Side chains at the interface of a minibinder and a MarR family regulator

A phenylalanine on one of the target's helices sat at the heart of this binding site, with a valine beside it and an arginine one turn away. The target was a MarR family transcriptional regulator from Halobacteria, and the binder was a helical protein of 86 residues. The structures were modeled, so please take every effect on binding as a prediction rather than a measurement.

Here was the target: MRAKREYRNRAETEVAVLDALVDRADDGMTVFALRAAAEVDIDELERALEALKEDDLIVVEPGASETVIKPADRVVPEVPTDDEDEQSIGDWLRDRLPF

And here was the starting binder: SMAVPYIEEFRRETGFSERMYKFLLEFARRDPRAAELVVKRALEKVRRGLAKSPEKAAFDAGEELSSEEGVDLRAMEDAFIKVYSN

This is the structural model for those sequences.
């Protein structure tokens, strides 16, 4: 699952980080997990997180077991979309309906 | 603990940034034993040319220690977020 289209018009590393966060939005991600999933160096990750935090597109959640990063709710699509160029919520729903 | 002496040695050899220094000190404050293990391993990686930056050496070291020895990385995570996100 990817970030909503209106939040993808930014640096490639920022989009990669957002998409990784959206894919795990419910659980959130640690910094180590996010570095691996977005396939960025820690320096690139630091800059991306700073930019995304400046725009209020991520939230840091301190937890009892781990601190995790989550995407802001407005970034996360209401329904799964894998390919923005071919996306159609209607097509996705038709595939899942029993009739 | 040996965490701060290892951090100082690591800085002398690599010249890493003030932000990285604050991060490692915060990590050591939260969990001195984990910080000692991570920084010692990171220093070895740099001395052997196994990492392209001191930051990468530290994060690779943390991942290895967690995988190999079950070192808890919570303090490292919290320290990073505190220093780099604020």
């Amino acid at each position: 699952m990817r970030a909503k289209r209106e939040y993808r018009n930014r640096a490639e590393t920022e989009v990669a980080v957002l998409d990784a966060l959206v894919d795990r939005a419910d659980d959130g991600m640690t910094v180590f997990a996010l570095r691996a999933a977005a396939e960025v160096d820690i320096d690139e990750l630091e800059r991306a997180l700073e930019a995304l935090k400046e725009d209020d597109l991520i939230v840091v959640e301190p937890g009892a077991s781990e601190t995790v990063i989550k995407p802001a709710d407005r970034v996360v699509p209401e329904v799964p979309t894998d390919d923005e160029d071919e996306q159609s919520i209607g097509d996705w729903l038709r595939d899942r309906l029993p009739f | 603990s040996m965490a701060v002496p290892y951090i100082e040695e690591f800085r002398r050899e690599t010249g890493f940034s003030e932000r990285m220094y604050k991060f490692l000190l915060e990590f050591a404050r939260r969990d001195p034993r984990a910080a000692e293990l991570v920084v010692k391993r990171a220093l070895e990686k740099v001395r052997r040319g196994l990492a392209k930056s001191p930051e990468k050496a530290a994060f690779d070291a943390g991942e290895e220690l967690s995988s190999e020895e079950g070192v808890d990385l919570r303090a490292m995570e919290d320290a990073f977020i505190k220093v780099y996100s604020n």

That phenylalanine was the target's F32, and its neighbors were V31 and R35. The binder faced them with its fourth and fifth helices. Each candidate was made by mutating the best binder so far, which I'll call the current lead, and was judged against it.

Let's begin on helix 5 with S85->L. The serine's backbone made a hydrogen bond to the target's K53. In the modeled complex, this candidate bound far more favorably, and it became the current lead. Leucine kept the backbone bond and also nestled against the target's L49 and K53. The gain probably came from covering nonpolar surface that serine was too small to reach, including the hydrocarbon stem of the lysine.

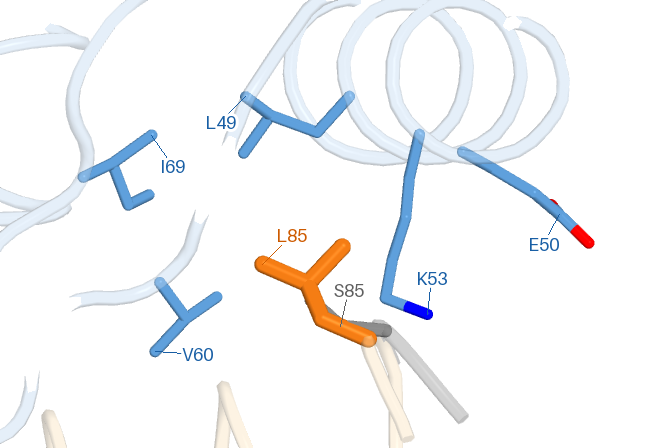
S85->L, with the old side chain in gray, the new one in orange, and target residues L49, E50, K53, V60 and I69 in blue. In every panel, a dashed line is a polar contact in that particular model; the discussion ignores those that don't recur across predictions.

On helix 4, E63->V replaced a glutamate that lay against the target's F32 and formed a salt bridge with its R35. The predicted interface was worse than the current lead's, so glutamate stayed. Valine still touched F32 but had no charge to offer R35, and the missing bridge was the likely cost in this setting.

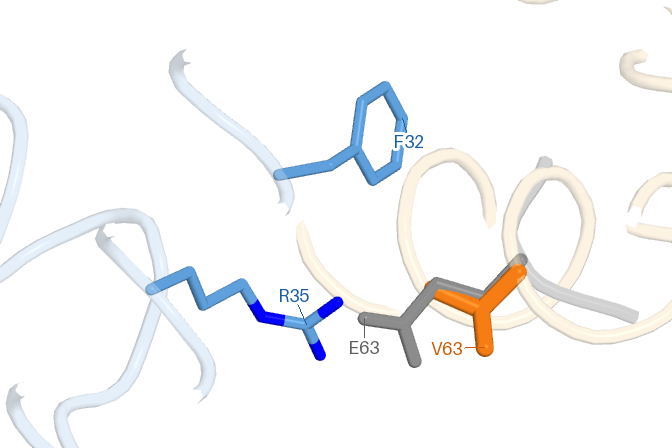
E63->V beside target residues F32 and R35.

D60->E lengthened another of the binder's salt bridge partners for the target's R35. The prediction here was a large reduction in binding, and the candidate was set aside. Glutamate found no steady contact, and the binder's S53 also lost its hydrogen bond to the target's D43. The charge was unchanged, so the bridge apparently depended on the exact reach of aspartate.

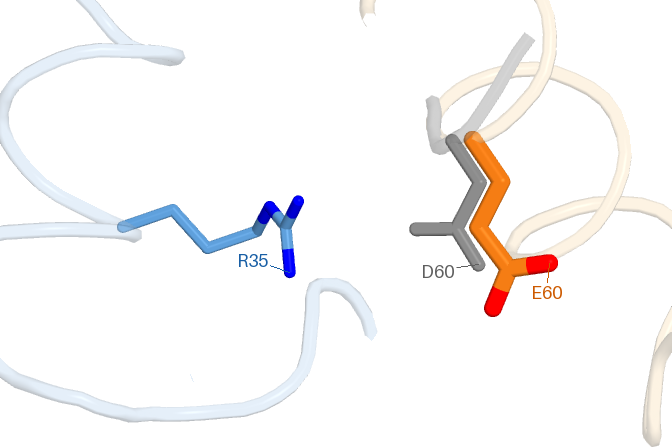
D60->E with the target's R35.

S53->N changed that same loop serine, the one hydrogen bonded to the target's D43. The mutation was roughly neutral for predicted affinity, and the current lead stood. Asparagine only grazed D43, which suggested that the serine's bond had been worth little.

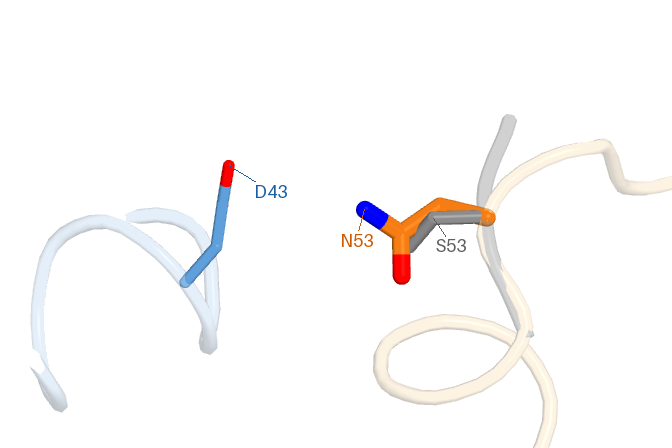
S53->N with the target's D43.

Back on helix 5 came E77->P. The glutamate rested on the target's T30, V31 and F32, with hydrogen bonds to T30 and to the backbone of the other two. According to the model, proline probably lowered affinity a great deal, and it was not kept. It still touched V31 and F32 but made none of those bonds. Losing them was a likely cause, and proline may also have strained the helix.

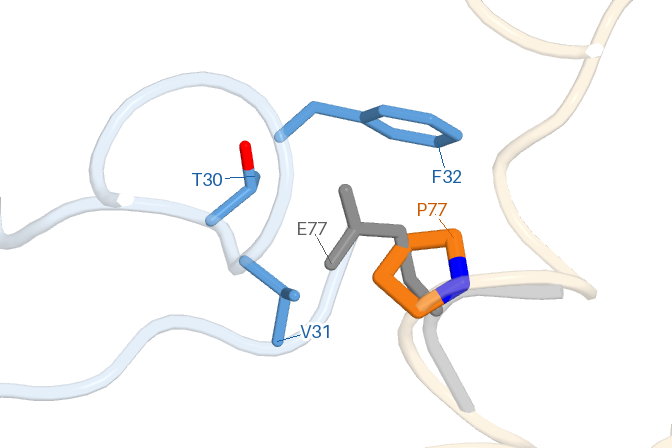
E77->P against target residues T30, V31 and F32.

E77->Y put an aromatic ring in place of the same glutamate, with its bonds to T30 and the target backbone. In the computed complex, this candidate bound far less favorably than the current lead and was dropped. Tyrosine also touched V31 and F32 without the hydrogen bonds. Meanwhile, the binder's F59 and M76 came away from F32, and its R74 lost a bond to the backbone of the target's S65. Nonpolar contact alone seemed insufficient here.

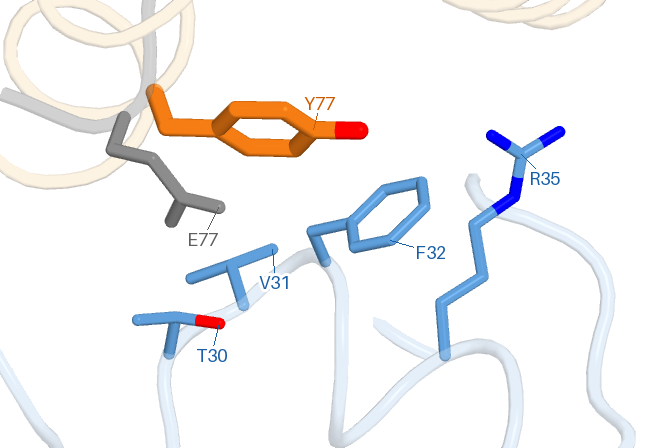
E77->Y among target residues T30, V31, F32 and R35.

The next candidate combined L85->F with N86->R. The leucine lay against the target's L49 and K53, while the terminal asparagine had no steady partner. The interface was predicted to be worse, and neither mutation was retained. Phenylalanine touched L49 and K53 and reached the target's I58 and V60, but the backbone bond to K53 disappeared, and the arginine merely brushed that lysine. The ring may have been too bulky, or the added positive charge unwelcome, and this pair could not tell us which.

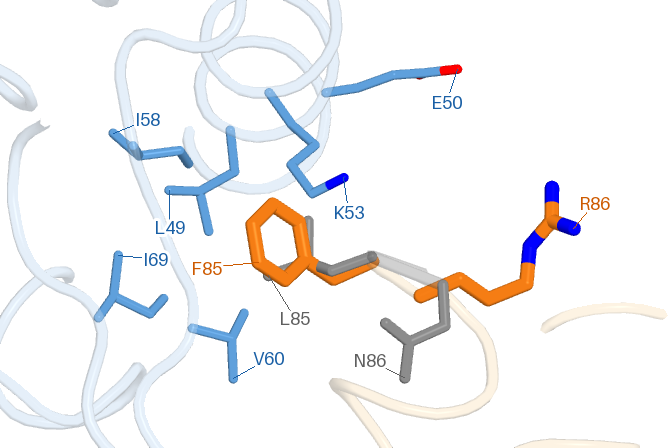
L85->F and N86->R with target residues L49, E50, K53, I58, V60 and I69.

M76->Y exchanged a methionine that leaned on the target's F32. The predicted verdict was sharply reduced binding, so methionine remained. Tyrosine still met F32, and some packing was gained elsewhere, but salt bridges vanished between binder D60 and target R35, and between binder R19 and target E46. Perhaps the rigid ring fitted only by shifting its surroundings.

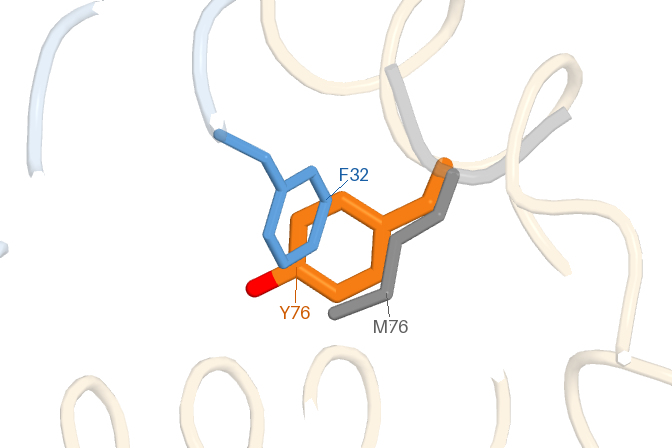
M76->Y next to the target's F32.

Then K56->E and E77->N came together. The lysine sat near the like charge of the target's R35, and the glutamate was bonded to the target's T30 and the backbone of V31 and F32. The pair enhanced predicted affinity and joined L85 in the current lead. E56 formed a salt bridge with R35, touched the target's D41 and I42, and hydrogen bonded to the I42 backbone, although D41 was a nearby like charge. N77 rested on T30 and bonded to the target backbone at V31 and T67, while the binder's D78 gained a bond to the T67 backbone too. Either set of contacts could have supplied the improvement.

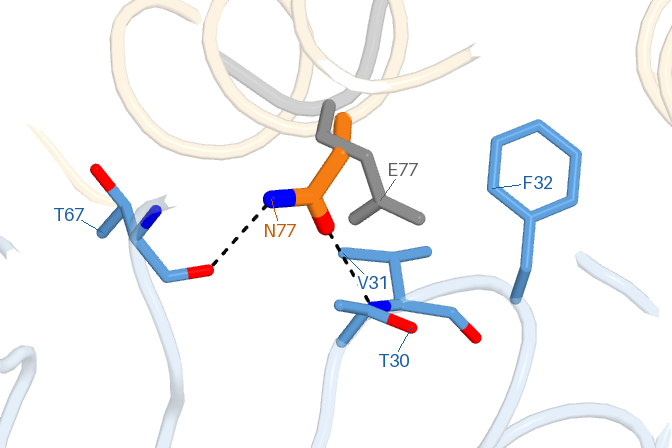
E77->N with target residues T30, V31, F32 and T67.

E56->R reversed the charge of the glutamate that now bridged to the target's R35 and bonded to its I42 backbone. By the model's account, this probably left affinity about where it was, and E56 stayed. Arginine gave up both interactions and sat near R35, but formed a salt bridge with the target's D41. Between opposite charges, either sign could apparently find a partner. This hinted that N77 mattered more in the preceding pair, though it was never introduced alone.

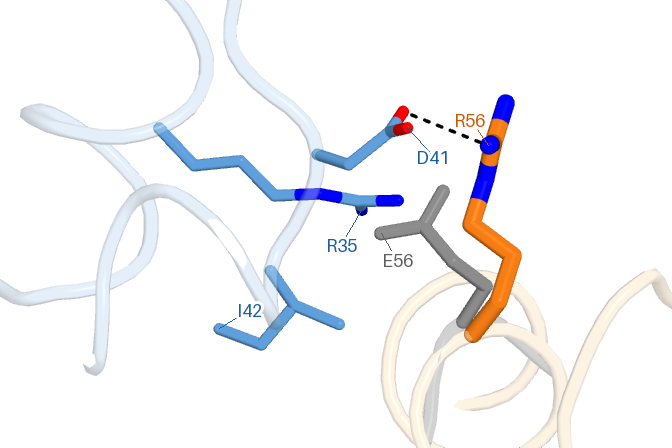
E56->R with target residues R35, D41 and I42.

L85->R placed a charge where leucine touched the target's L49 and K53. The modeled candidate bound less favorably than the current lead, which kept its leucine. Arginine reached the target's V60, and its backbone bonded to K53, but it let go of L49. That lost nonpolar contact was a plausible reason.

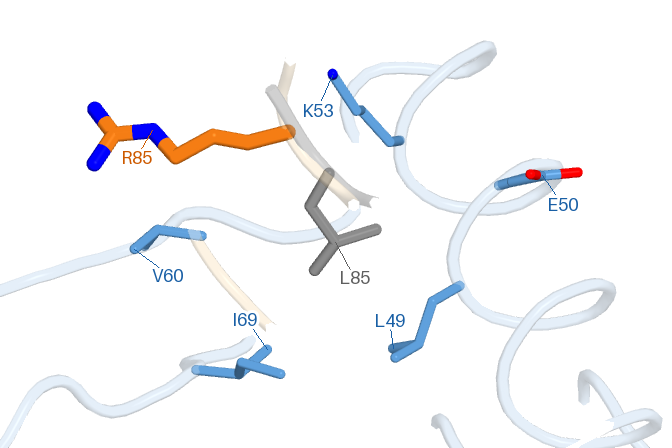
L85->R among target residues L49, E50, K53, V60 and I69.

Over on helix 2, R19->K replaced an arginine that formed a salt bridge with the target's E46. The predicted interface was about equal to the current lead's, and arginine was retained. Lysine held no steady contact, so this bridge appeared to contribute little.

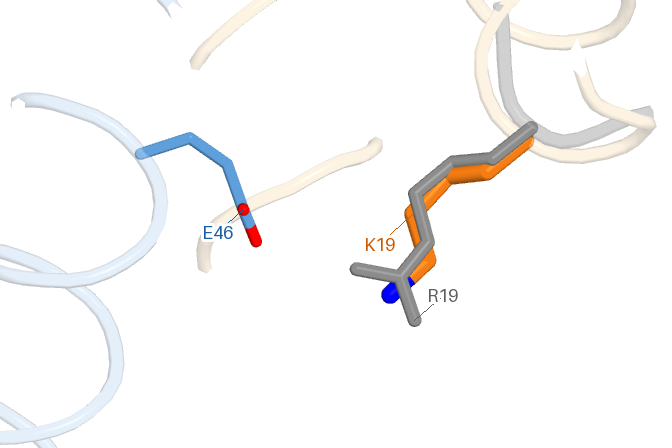
R19->K with the target's E46.

F80->I removed a ring on helix 5 that spanned the target's V31, I42 and E46. The prediction was reduced binding, and the mutation went no further. Of those three, isoleucine reached only V31. It was probably too short to cover the patch.

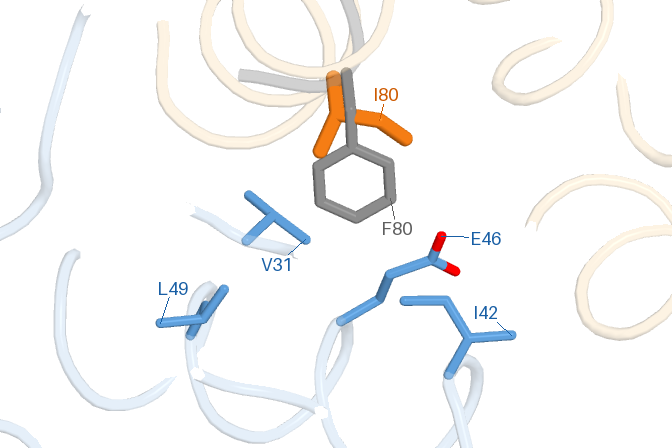
F80->I facing target residues V31, I42, E46 and L49.

Another candidate paired E63->D with N77->Y. The glutamate touched the target's F32 and bridged to R35, while the asparagine bonded to the target backbone at V31 and T67. Together the mutations greatly reduced computed affinity, and both were discarded. Aspartate preserved the glutamate's contacts. Tyrosine lay against the target's T30, F32 and E66 without the backbone bonds, and the binder's D78 lost its bond to the T67 backbone. Given the earlier tyrosine at this position, it was the likelier culprit, though aspartate could have contributed.

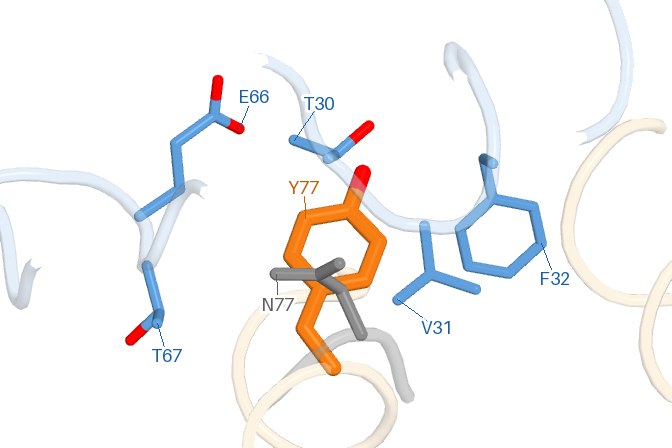
N77->Y among target residues T30, V31, F32, E66 and T67.

F59->W and L85->Y enlarged two side chains at once. The phenylalanine touched the target's V31, F32, R35 and I42, and the leucine its L49 and K53. The model indicated that affinity probably fell, so the current lead was unchanged. Tryptophan kept the same partners, whereas tyrosine held K53 and lost L49. That echoed the arginine at position 85, but a cost from tryptophan could not be excluded.

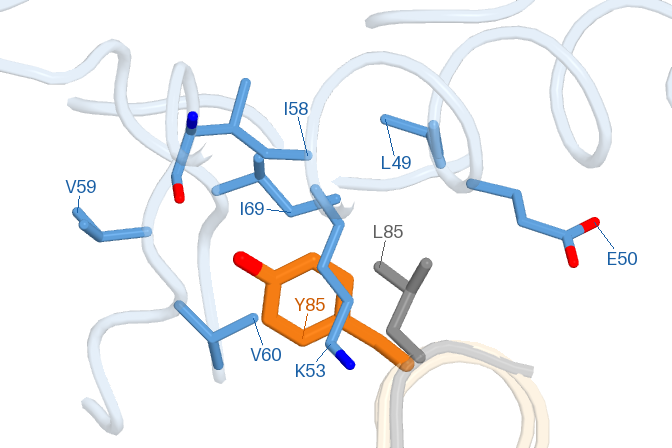
L85->Y with target residues including L49, K53, I58, V60 and I69.

E63->V was also tried with E56 and N77 in place, again removing a glutamate that touched the target's F32 and bridged to R35. In this modeled complex, the candidate bound about as favorably as the current lead, and it was not adopted. As before, valine kept F32 and lost the bridge. Possibly E63 had become dispensable because R35 now had the binder's E56 as well as D60 for partners. Contacts gained between binder S53 and target D43, and between binder L85 and target V60, may also have compensated.

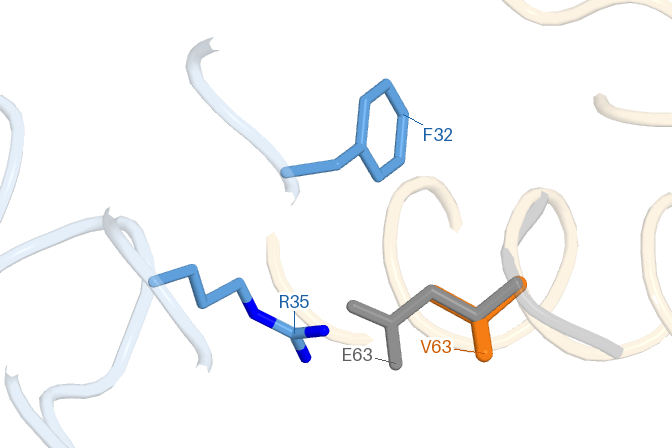
E63->V with target residues F32 and R35.

The best design overall therefore carried K56->E, E77->N and S85->L. It was predicted to bind far better than the starting binder, and its interface was modeled with confidence.

Its sequence was: SMAVPYIEEFRRETGFSERMYKFLLEFARRDPRAAELVVKRALEKVRRGLAKSPEEAAFDAGEELSSEEGVDLRAMNDAFIKVYLN

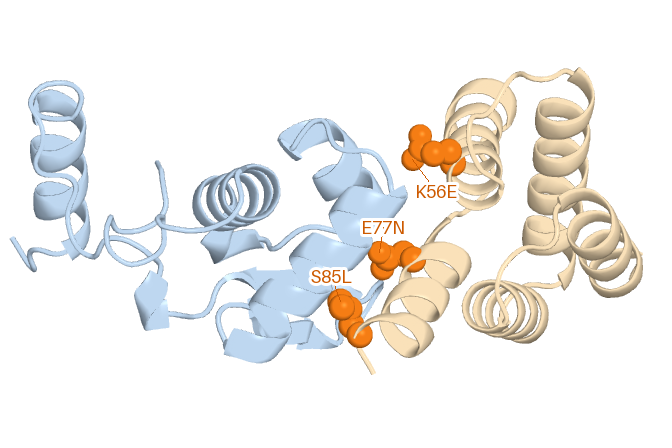
The whole final complex, with the target in pale blue, the binder in pale orange, and the side chains that differ from the start as orange spheres.

So what did this target want from a binder? The predictions favored a nonpolar core, with the binder's F59, L73 and M76 around the target's F32, and the binder's F80 and I81 over the target's V31 and its neighbors. They preferred flexible methionine to tyrosine at 76, and a broad ring to isoleucine at 80. At 85 they favored leucine against the target's L49 and K53. Serine and arginine did worse there, as did both paired candidates carrying an aromatic ring.

Around that core, the predictions favored precisely placed polar groups. Binder position 77 called for a side chain able to hydrogen bond to the target backbone, asparagine in the best design, with proline and tyrosine the ones to avoid. Position 60 called for aspartate facing the target's R35, where even glutamate was costly. Binder positions 19, 53 and 56 tolerated the single swaps tried, while the acid at 63 looked worth keeping unless R35 had another partner to take its place.